# Tuning a nanobody against ribosomal protein bS20

The target is small ribosomal subunit protein bS20, from the Terrabacteria group.

Target sequence: MANTKSAIKRVQIAERNRLRNKAYSSAVKTLMKKYFSTLEAYAANPTPELKQEVQQRMSAAYSKIDRAVKRGVLHRNNGARKKSRLAKQLKQYEMAKTSG

Starting nanobody, numbered sequentially along the chain: QVQLQESGGGLVQPGGSLTLSCAASGYTDGLLVTGWFRQAPGKENEGVAAIDIDSGDATYADSVKGRFTISRDNAKDTVYLRMNSLKPEDTAIYYCASVRLDLSTGELDVYWGQGTQVTVSS

A model of the two together, with the target as the first chain:
């Protein structure tokens, strides 16, 4: 019985990493959605606070994409495409702002 | 801050069926993936099945394909493992685990249930 509880704990540590790896694709999608939503709010009301939040969510999405690529969950070309999409959206807002 | 409770384990004859449940409570917003794992005496832990909570996409270990089905009921924050055509080799403690995304930190946190015993024996 004591061995059973010790074996359970050891197994949970090993399986934690495998389960976390499976969740990376879902996490990338969620963080990208939050970035796009925040960018839309910033475009409608360009405050310094929302600009800072946009940058933080972009950084969080980039970091998670990089980790997903490193762990083999995403192909590096897929990761690069996702990052390019994030950057393109910000640039389009900045170009619209400066062309007015 | 997420608690998982398994239920539905027990003793069943070979060829029989059981359905396990993994009910989540607490801060269940942000749950991404739930999986079932099993630990048989003297064996390494084995991933059995996993489901993406949002899409419903499921994966299975080769040893259970065609016999086990994972599903979810998001209204109840519950994931199910329907186990058919059970064999003595399926005897194990079954655990559910779920991964939550913390939007404030960007971290993935894993939560585990306590386990439920499944015994397949004459």
């Amino acid at each position: 019985m004591a061995n059973t509880k010790s074996a359970i704990k050891r197994v949970q540590i090993a399986e934690r990493n495998r389960l976390r790896n499976k969740a990376y694709s879902s996490a990338v999608k969620t963080l990208m959605k939050k970035y796009f939503s925040t960018l839309e709010a910033y475009a409608a009301n360009p405050t310094p606070e929302l600009k800072q939040e946009v940058q933080q969510r972009m950084s969080a999405a980039y970091s998670k994409i990089d980790r997903a690529v490193k762990r083999g969950v995403l192909h590096r070309n897929n990761g690069a495409r996702k990052k390019s999409r994030l950057a393109k959206q910000l640039k389009q807002y900045e170009m619209a702002k400066t062309s007015g | 801050q997420v608690q998982l409770q398994e239920s539905g384990g027990g003793l069943v004859q070979p060829g029989g069926s059981l359905t396990l449940s993994c009910a989540a409570s607490g801060y269940t917003d942000g749950l991404l993936v739930t999986g079932w794992f099993r630990q048989a005496p003297g064996k390494e832990n084995e991933g059995v099945a996993a489901i993406d909570i949002d899409s419903g996409d499921a994966t299975y270990a080769d040893s259970v394909k065609g016999r086990f089905t994972i599903s979810r009921d998001n209204a109840k924050d519950t994931v199910y493992l329907r186990m058919n055509s059970l064999k003595p080799e399926d005897t194990a403690i079954y655990y559910c685990a779920s991964v939550r995304l913390d939007l404030s930190t960007g971290e993935l946190d894993v939560y585990w249930g306590q386990g439920t015993q499944v015994t397949v024996s004459s």

All structures and outcomes here come from computed predictions, and no affinity has been measured.

## Round 1: L108I

Predicted binding deteriorates after L108I. In CDR3, the leucine packs against the target's R20, A23 and Y24, and its backbone hydrogen-bonds to R20. Isoleucine keeps the R20 packing and reaches K64, but loses the rest. It branches closer to the backbone, which may fit this patch less well.

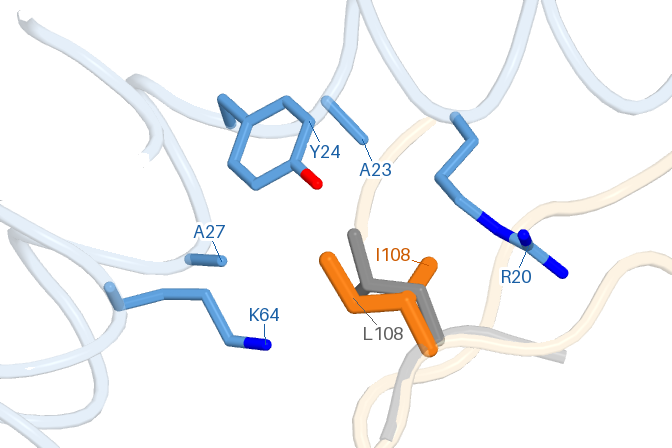
L108I near target R20, A23, Y24 and K64, with the old side chain gray, the new one orange and target residues blue. Dashes in these pictures mark polar contacts in a single prediction; the description keeps to bonds found in a majority of the models.

## Round 2: E107D

The E107D variant is expected to bind about as well as the starting design. This CDR3 glutamate only grazes the target's K64, and the shorter aspartate makes no lasting contact, so there seems to be little to lose. The swap is not kept.

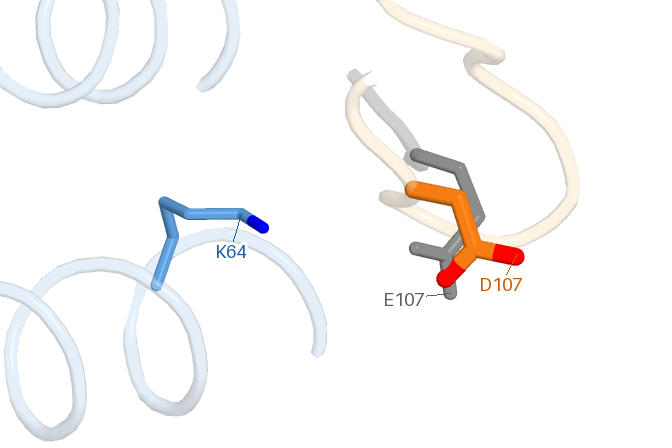
E107D beside target K64.

## Round 3: V99F

The model suggests that V99F leaves affinity higher than before. The CDR3 valine rests on target L19 and A23. Phenylalanine keeps both and adds R20, probably because its broad ring covers more of the helix.

Elsewhere, binder V33 gains packing on target L19, and binder G47 a backbone hydrogen bond to target E15. The nanobody gives up L108's hydrogen bond to R20 and W112's packing on E15. V99F carries forward.

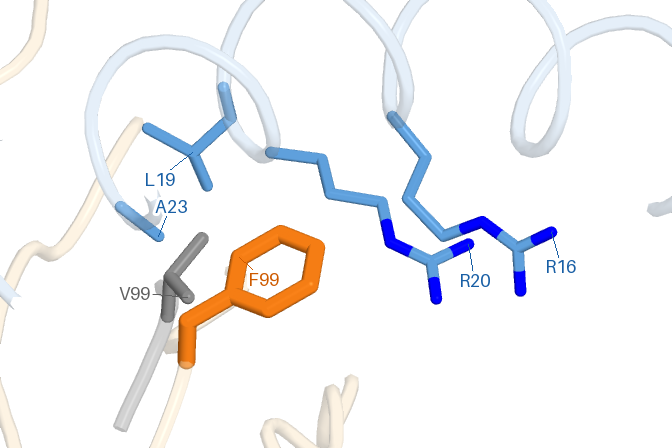
V99F among target R16, L19, R20 and A23.

## Round 4: L32H and V110D

Set against the best design so far, the L32H and V110D variant is a far weaker predicted binder. L32, in CDR1, packs on target A23, S26 and A27, while V110, in CDR3, has no steady contact. With both swapped, the model finds no reliable pose. Added polarity could hurt at either site, and both swaps are dropped.

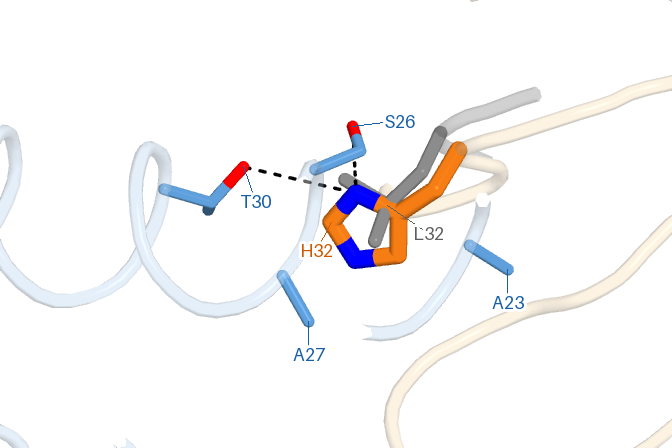
L32H near target A23, S26, A27 and T30.

## Round 5: V33I and L103H

Predicted affinity after V33I and L103H is sharply reduced. V33, in CDR1, sits against target L19, K22 and A23, while L103, in CDR3, brushes T30, L31 and R57. The variant cannot be docked with confidence. Isoleucine might crowd a snug site, but the histidine could also be responsible.

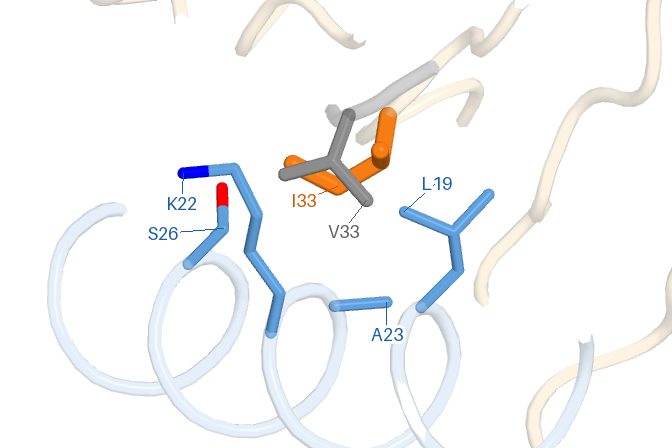
V33I near target L19, K22, A23 and S26.

## Round 6: G35V and D52L

Modelled binding deteriorates badly after G35V and D52L, and no convincing pose remains. G35, in CDR1, lies just within reach of target L19, and D52, in CDR2, hydrogen-bonds to target S26. Valine adds bulk where there was no side chain, and leucine's side chain cannot make the aspartate's bond. Either could explain the drop.

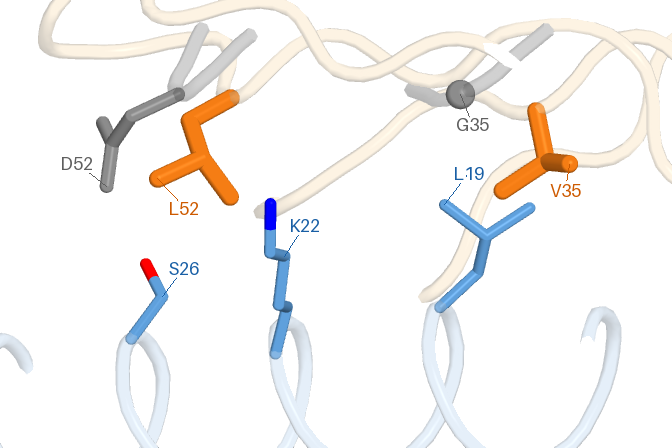
D52L and G35V with target L19, K22 and S26.

## Round 7: A97F and F99H

With A97F and F99H in CDR3, the nanobody is predicted to bind much worse. F97 packs on target L19, which alanine only skimmed. H99, however, retains just A23, losing phenylalanine's hold on L19 and R20.

The pose shifts, and the binder also loses V33's packing on L19 and the contacts of F37 and G47 with E15. Crowding at 97, polarity at 99 or both may be responsible.

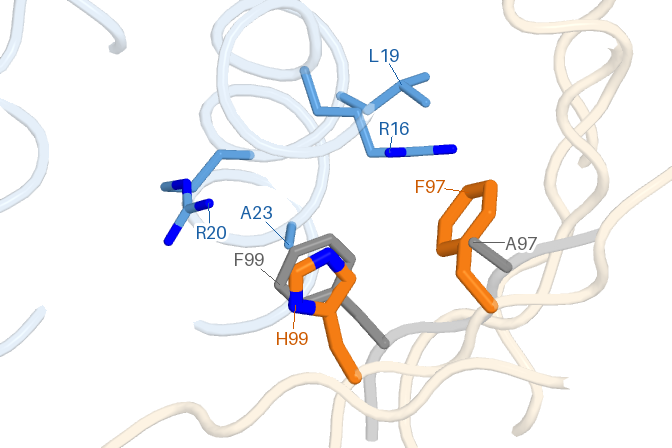
F99H and A97F with target R16, L19, R20 and A23.

## Round 8: L32K and G106E

The model puts affinity far lower after L32K and G106E, and offers no trustworthy pose. Lysine replaces the leucine lying on target A23, S26 and A27. Glutamate replaces a CDR3 glycine whose backbone hydrogen-bonds to target K64. Burying either charge could be costly, though their effects cannot be separated here.

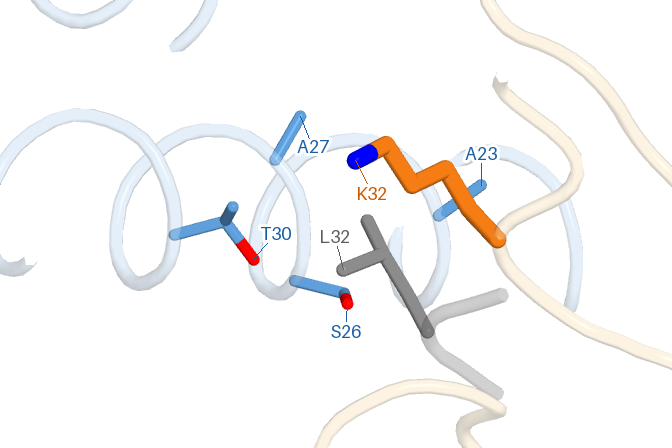
L32K beside target A23, S26, A27 and T30.

## Round 9: A97V and E107V

Compared with the best design so far, the A97V and E107V variant is a weaker predicted binder. V97 turns a glancing contact with target L19 into real packing, while V107 loses glutamate's faint touch on K64. These contacts do not explain the decline. Both variants with a larger residue at 97 have fared worse, but each carries a second swap.

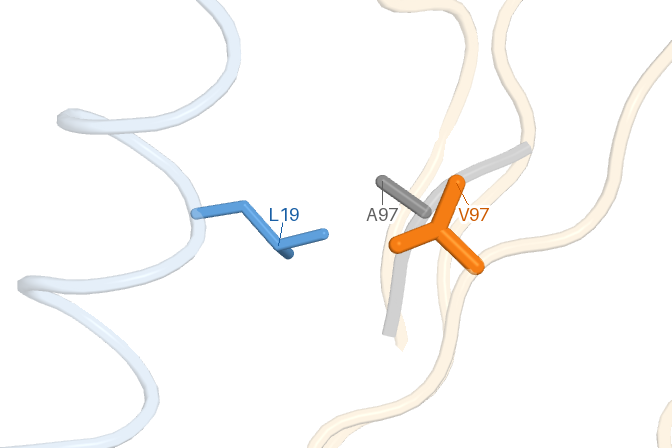
A97V next to target L19.

## Round 10: G106L

Predicted affinity after G106L is improved. Glycine offers only a backbone hydrogen bond to target K64. Leucine keeps it, adds another from its backbone to R67, and packs on the target's L31 and A60. It appears to fill a nonpolar patch that glycine leaves empty, outweighing binder L101's lost packing on target T30. G106L joins V99F in the best design so far.

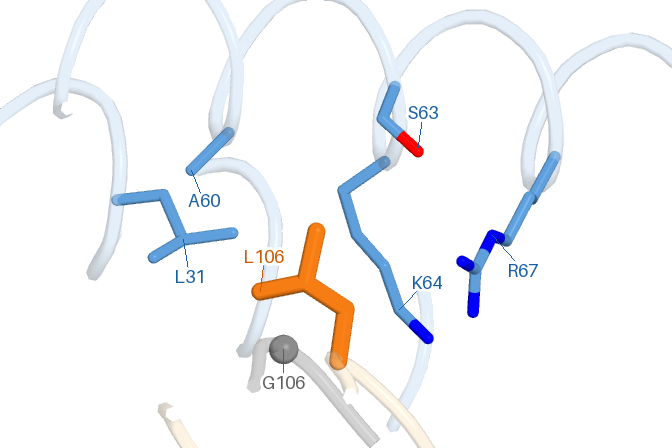
G106L among target L31, A60, S63, K64 and R67.

## Round 11: L101V

Computed binding deteriorates steeply after L101V. This CDR3 leucine packs on target A27 and L31, and with valine the model no longer settles on a pose. Both residues are hydrophobic, so the site probably depends on leucine's reach and shape.

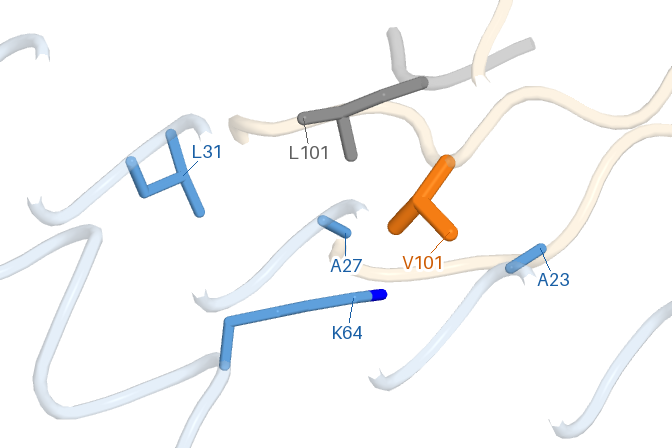
L101V, laid onto the earlier design's pose, near target A23, A27, L31 and K64.

## Round 12: F99D

The F99D variant is expected to bind far worse. The ring covering target L19, R20 and A23 becomes a short, charged side chain, and no dependable pose survives. A nearby arginine might seem to invite an acid, but the results at 99 suggest that nonpolar coverage matters more.

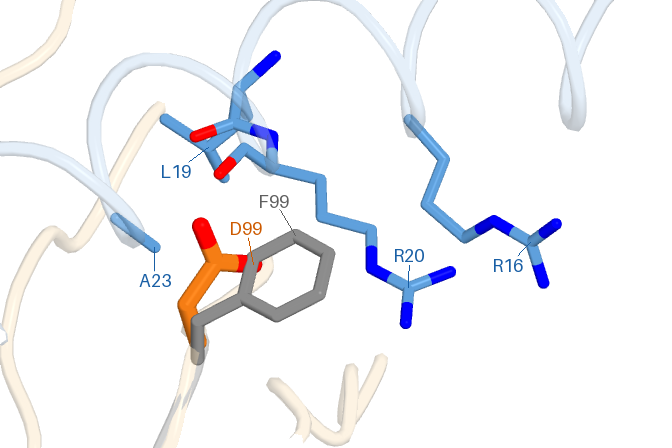
F99D, overlaid on the earlier design's pose, with target R16, L19, R20 and A23.

## Round 13: G35Y

The model suggests that G35Y leaves affinity much lower than before. Glycine makes only slight contact with target L19, yet the tyrosine variant cannot be placed confidently. There may simply be no room for a bulky side chain, which would also fit the G35V result in round 6.

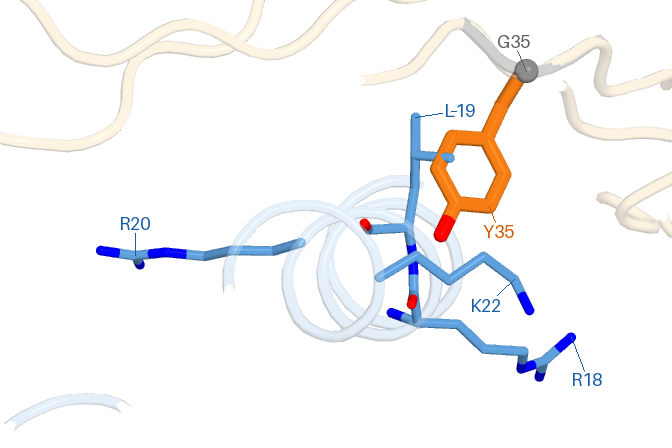
G35Y, laid onto the earlier design's pose, near target R18, L19, R20 and K22.

## Round 14: L32T

Against the best design so far, the L32T variant is a weaker predicted binder. Threonine makes a backbone hydrogen bond to target S26 but gives up leucine's packing on A23, S26 and A27. Binder L106 also loses its packing on target L31. The new bond apparently does not repay the lost hydrophobic contact.

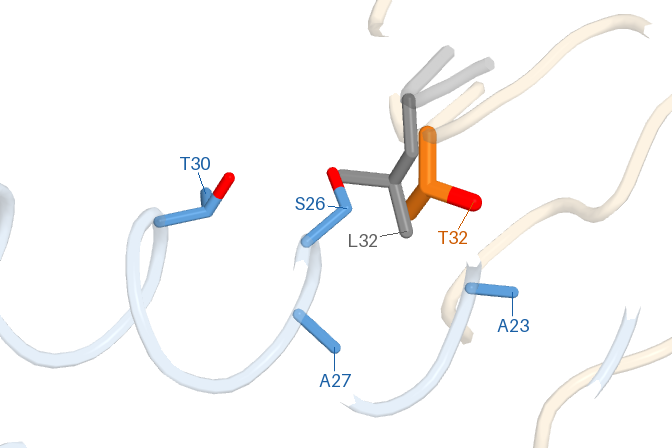
L32T beside target A23, S26, A27 and T30.

## Round 15: L108P and V110Y

Predicted affinity after L108P and V110Y is greatly reduced, with no credible pose. At this stage L108 packs on target A23, Y24 and K64, and V110 has no stable contact. Proline may distort CDR3 and remove that packing, or tyrosine may be too bulky. The pair cannot tell us which.

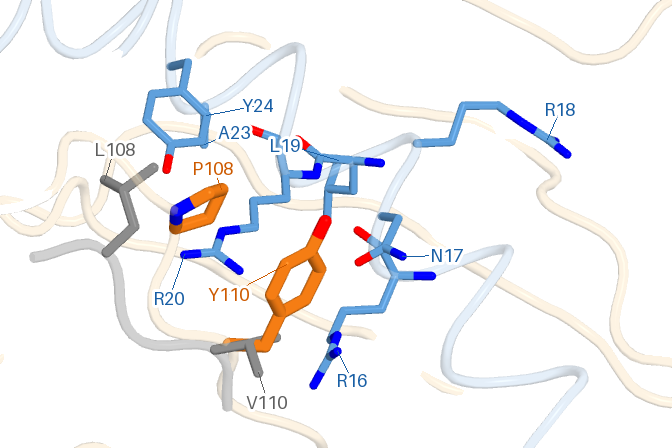
L108P and V110Y, overlaid on the earlier design's pose, with target R16, L19, R20, A23 and Y24.

## Round 16: G30Y and D54P

Modelled binding improves after G30Y and D54P. In CDR1, glycine has no steady contact, whereas tyrosine packs on the target's T30 and K34 and hydrogen-bonds to K34. In CDR2, proline gives up aspartate's salt bridge with target K33 and only brushes S26 and T30.

Binder L32 also loses its packing on target A23, and binder N45 on target V11. Tyrosine's contacts offer a plausible explanation for the gain, but neither swap is tested alone. Both carry forward.

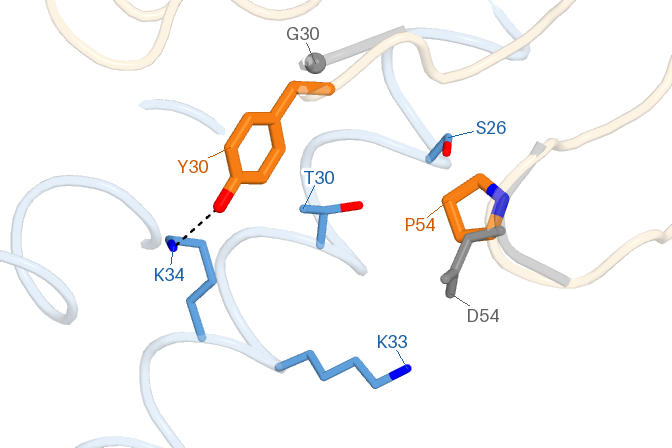
G30Y and D54P near target S26, T30, K33 and K34.

## Round 17: L32P

With L32P, the nanobody is predicted to bind much worse. Leucine still packs on target S26 and A27, while the proline variant has no well-defined pose. Proline shortens the side chain's reach and constrains the backbone, so it may both remove packing and reshape CDR1.

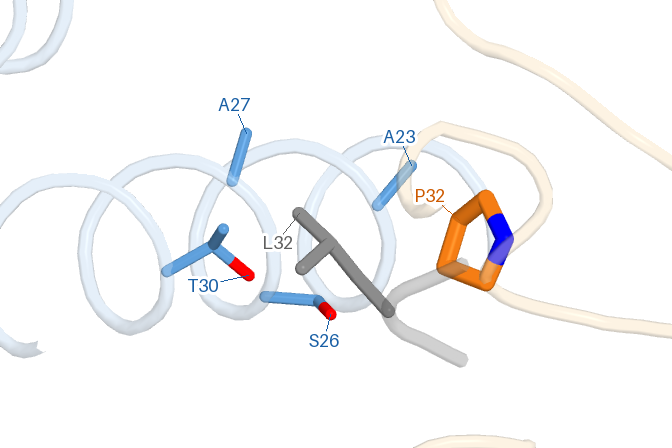
L32P beside target A23, S26, A27 and T30.

## Round 18: E107W

The model suggests that E107W leaves affinity about where it was. By now the glutamate forms a salt bridge with target R67, while tryptophan only grazes K64 and R67. The bridge therefore seems to add little, perhaps because it is exposed to water. The swap is not kept.

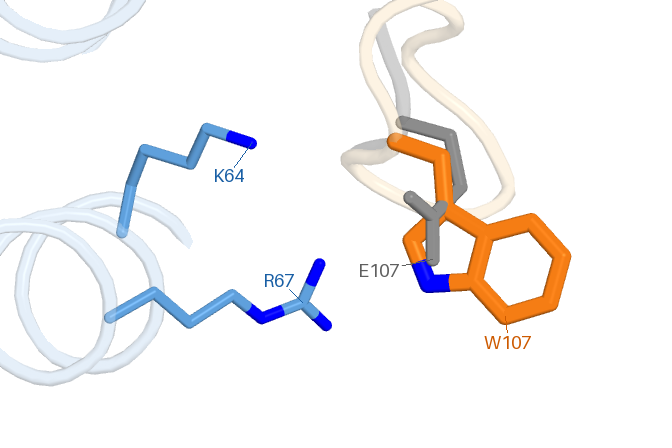
E107W near target K64 and R67.

## The final design

The best design overall comes from round 16 and carries G30Y, D54P, V99F and G106L. It is predicted to bind far better than the starting nanobody, with a confidently modelled interface.

Final sequence: QVQLQESGGGLVQPGGSLTLSCAASGYTDYLLVTGWFRQAPGKENEGVAAIDIPSGDATYADSVKGRFTISRDNAKDTVYLRMNSLKPEDTAIYYCASFRLDLSTLELDVYWGQGTQVTVSS

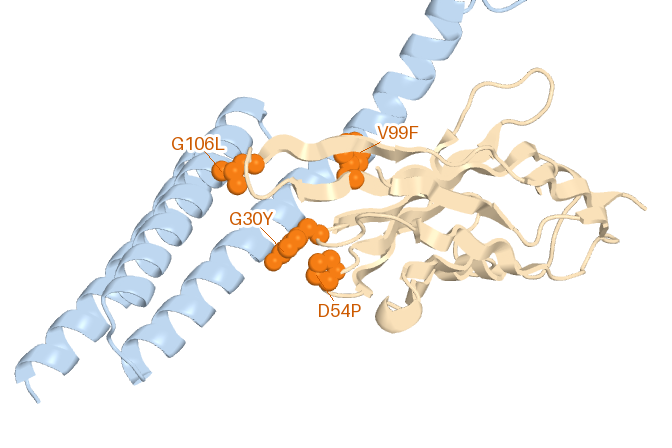
The whole final complex, with the target pale blue, the binder pale orange and side chains that differ from the start as orange spheres.

## What bS20 wants from a binder

The predictions favor hydrophobic side chains of the right shape along the target's helices. In CDR3, that means phenylalanine at 99 over target R16, L19, R20 and A23, and leucines at 101 on A27 and L31, at 106 on L31 and A60, and at 108 on A23 and Y24. In CDR1, leucine at 32, lying on target S26 and A27, outperforms every variant that replaces it.

The favored design also has tyrosine at 30 reaching target K34, supported only together with proline at 54. It retains V33 against target L19, K22 and A23, D52's hydrogen bond to S26, and framework F37 on E15 and L19, though none is tested alone. Position 107 looks tolerant, accepting aspartate or tryptophan with little predicted change.

The predictions argue against an acid at 99, threonine or proline at 32, bulk at 35 and, less certainly, larger residues at 97. Even the conservative swaps to valine at 101 and isoleucine at 108 lower predicted affinity, so this surface seems to need a close fit as well as hydrophobicity.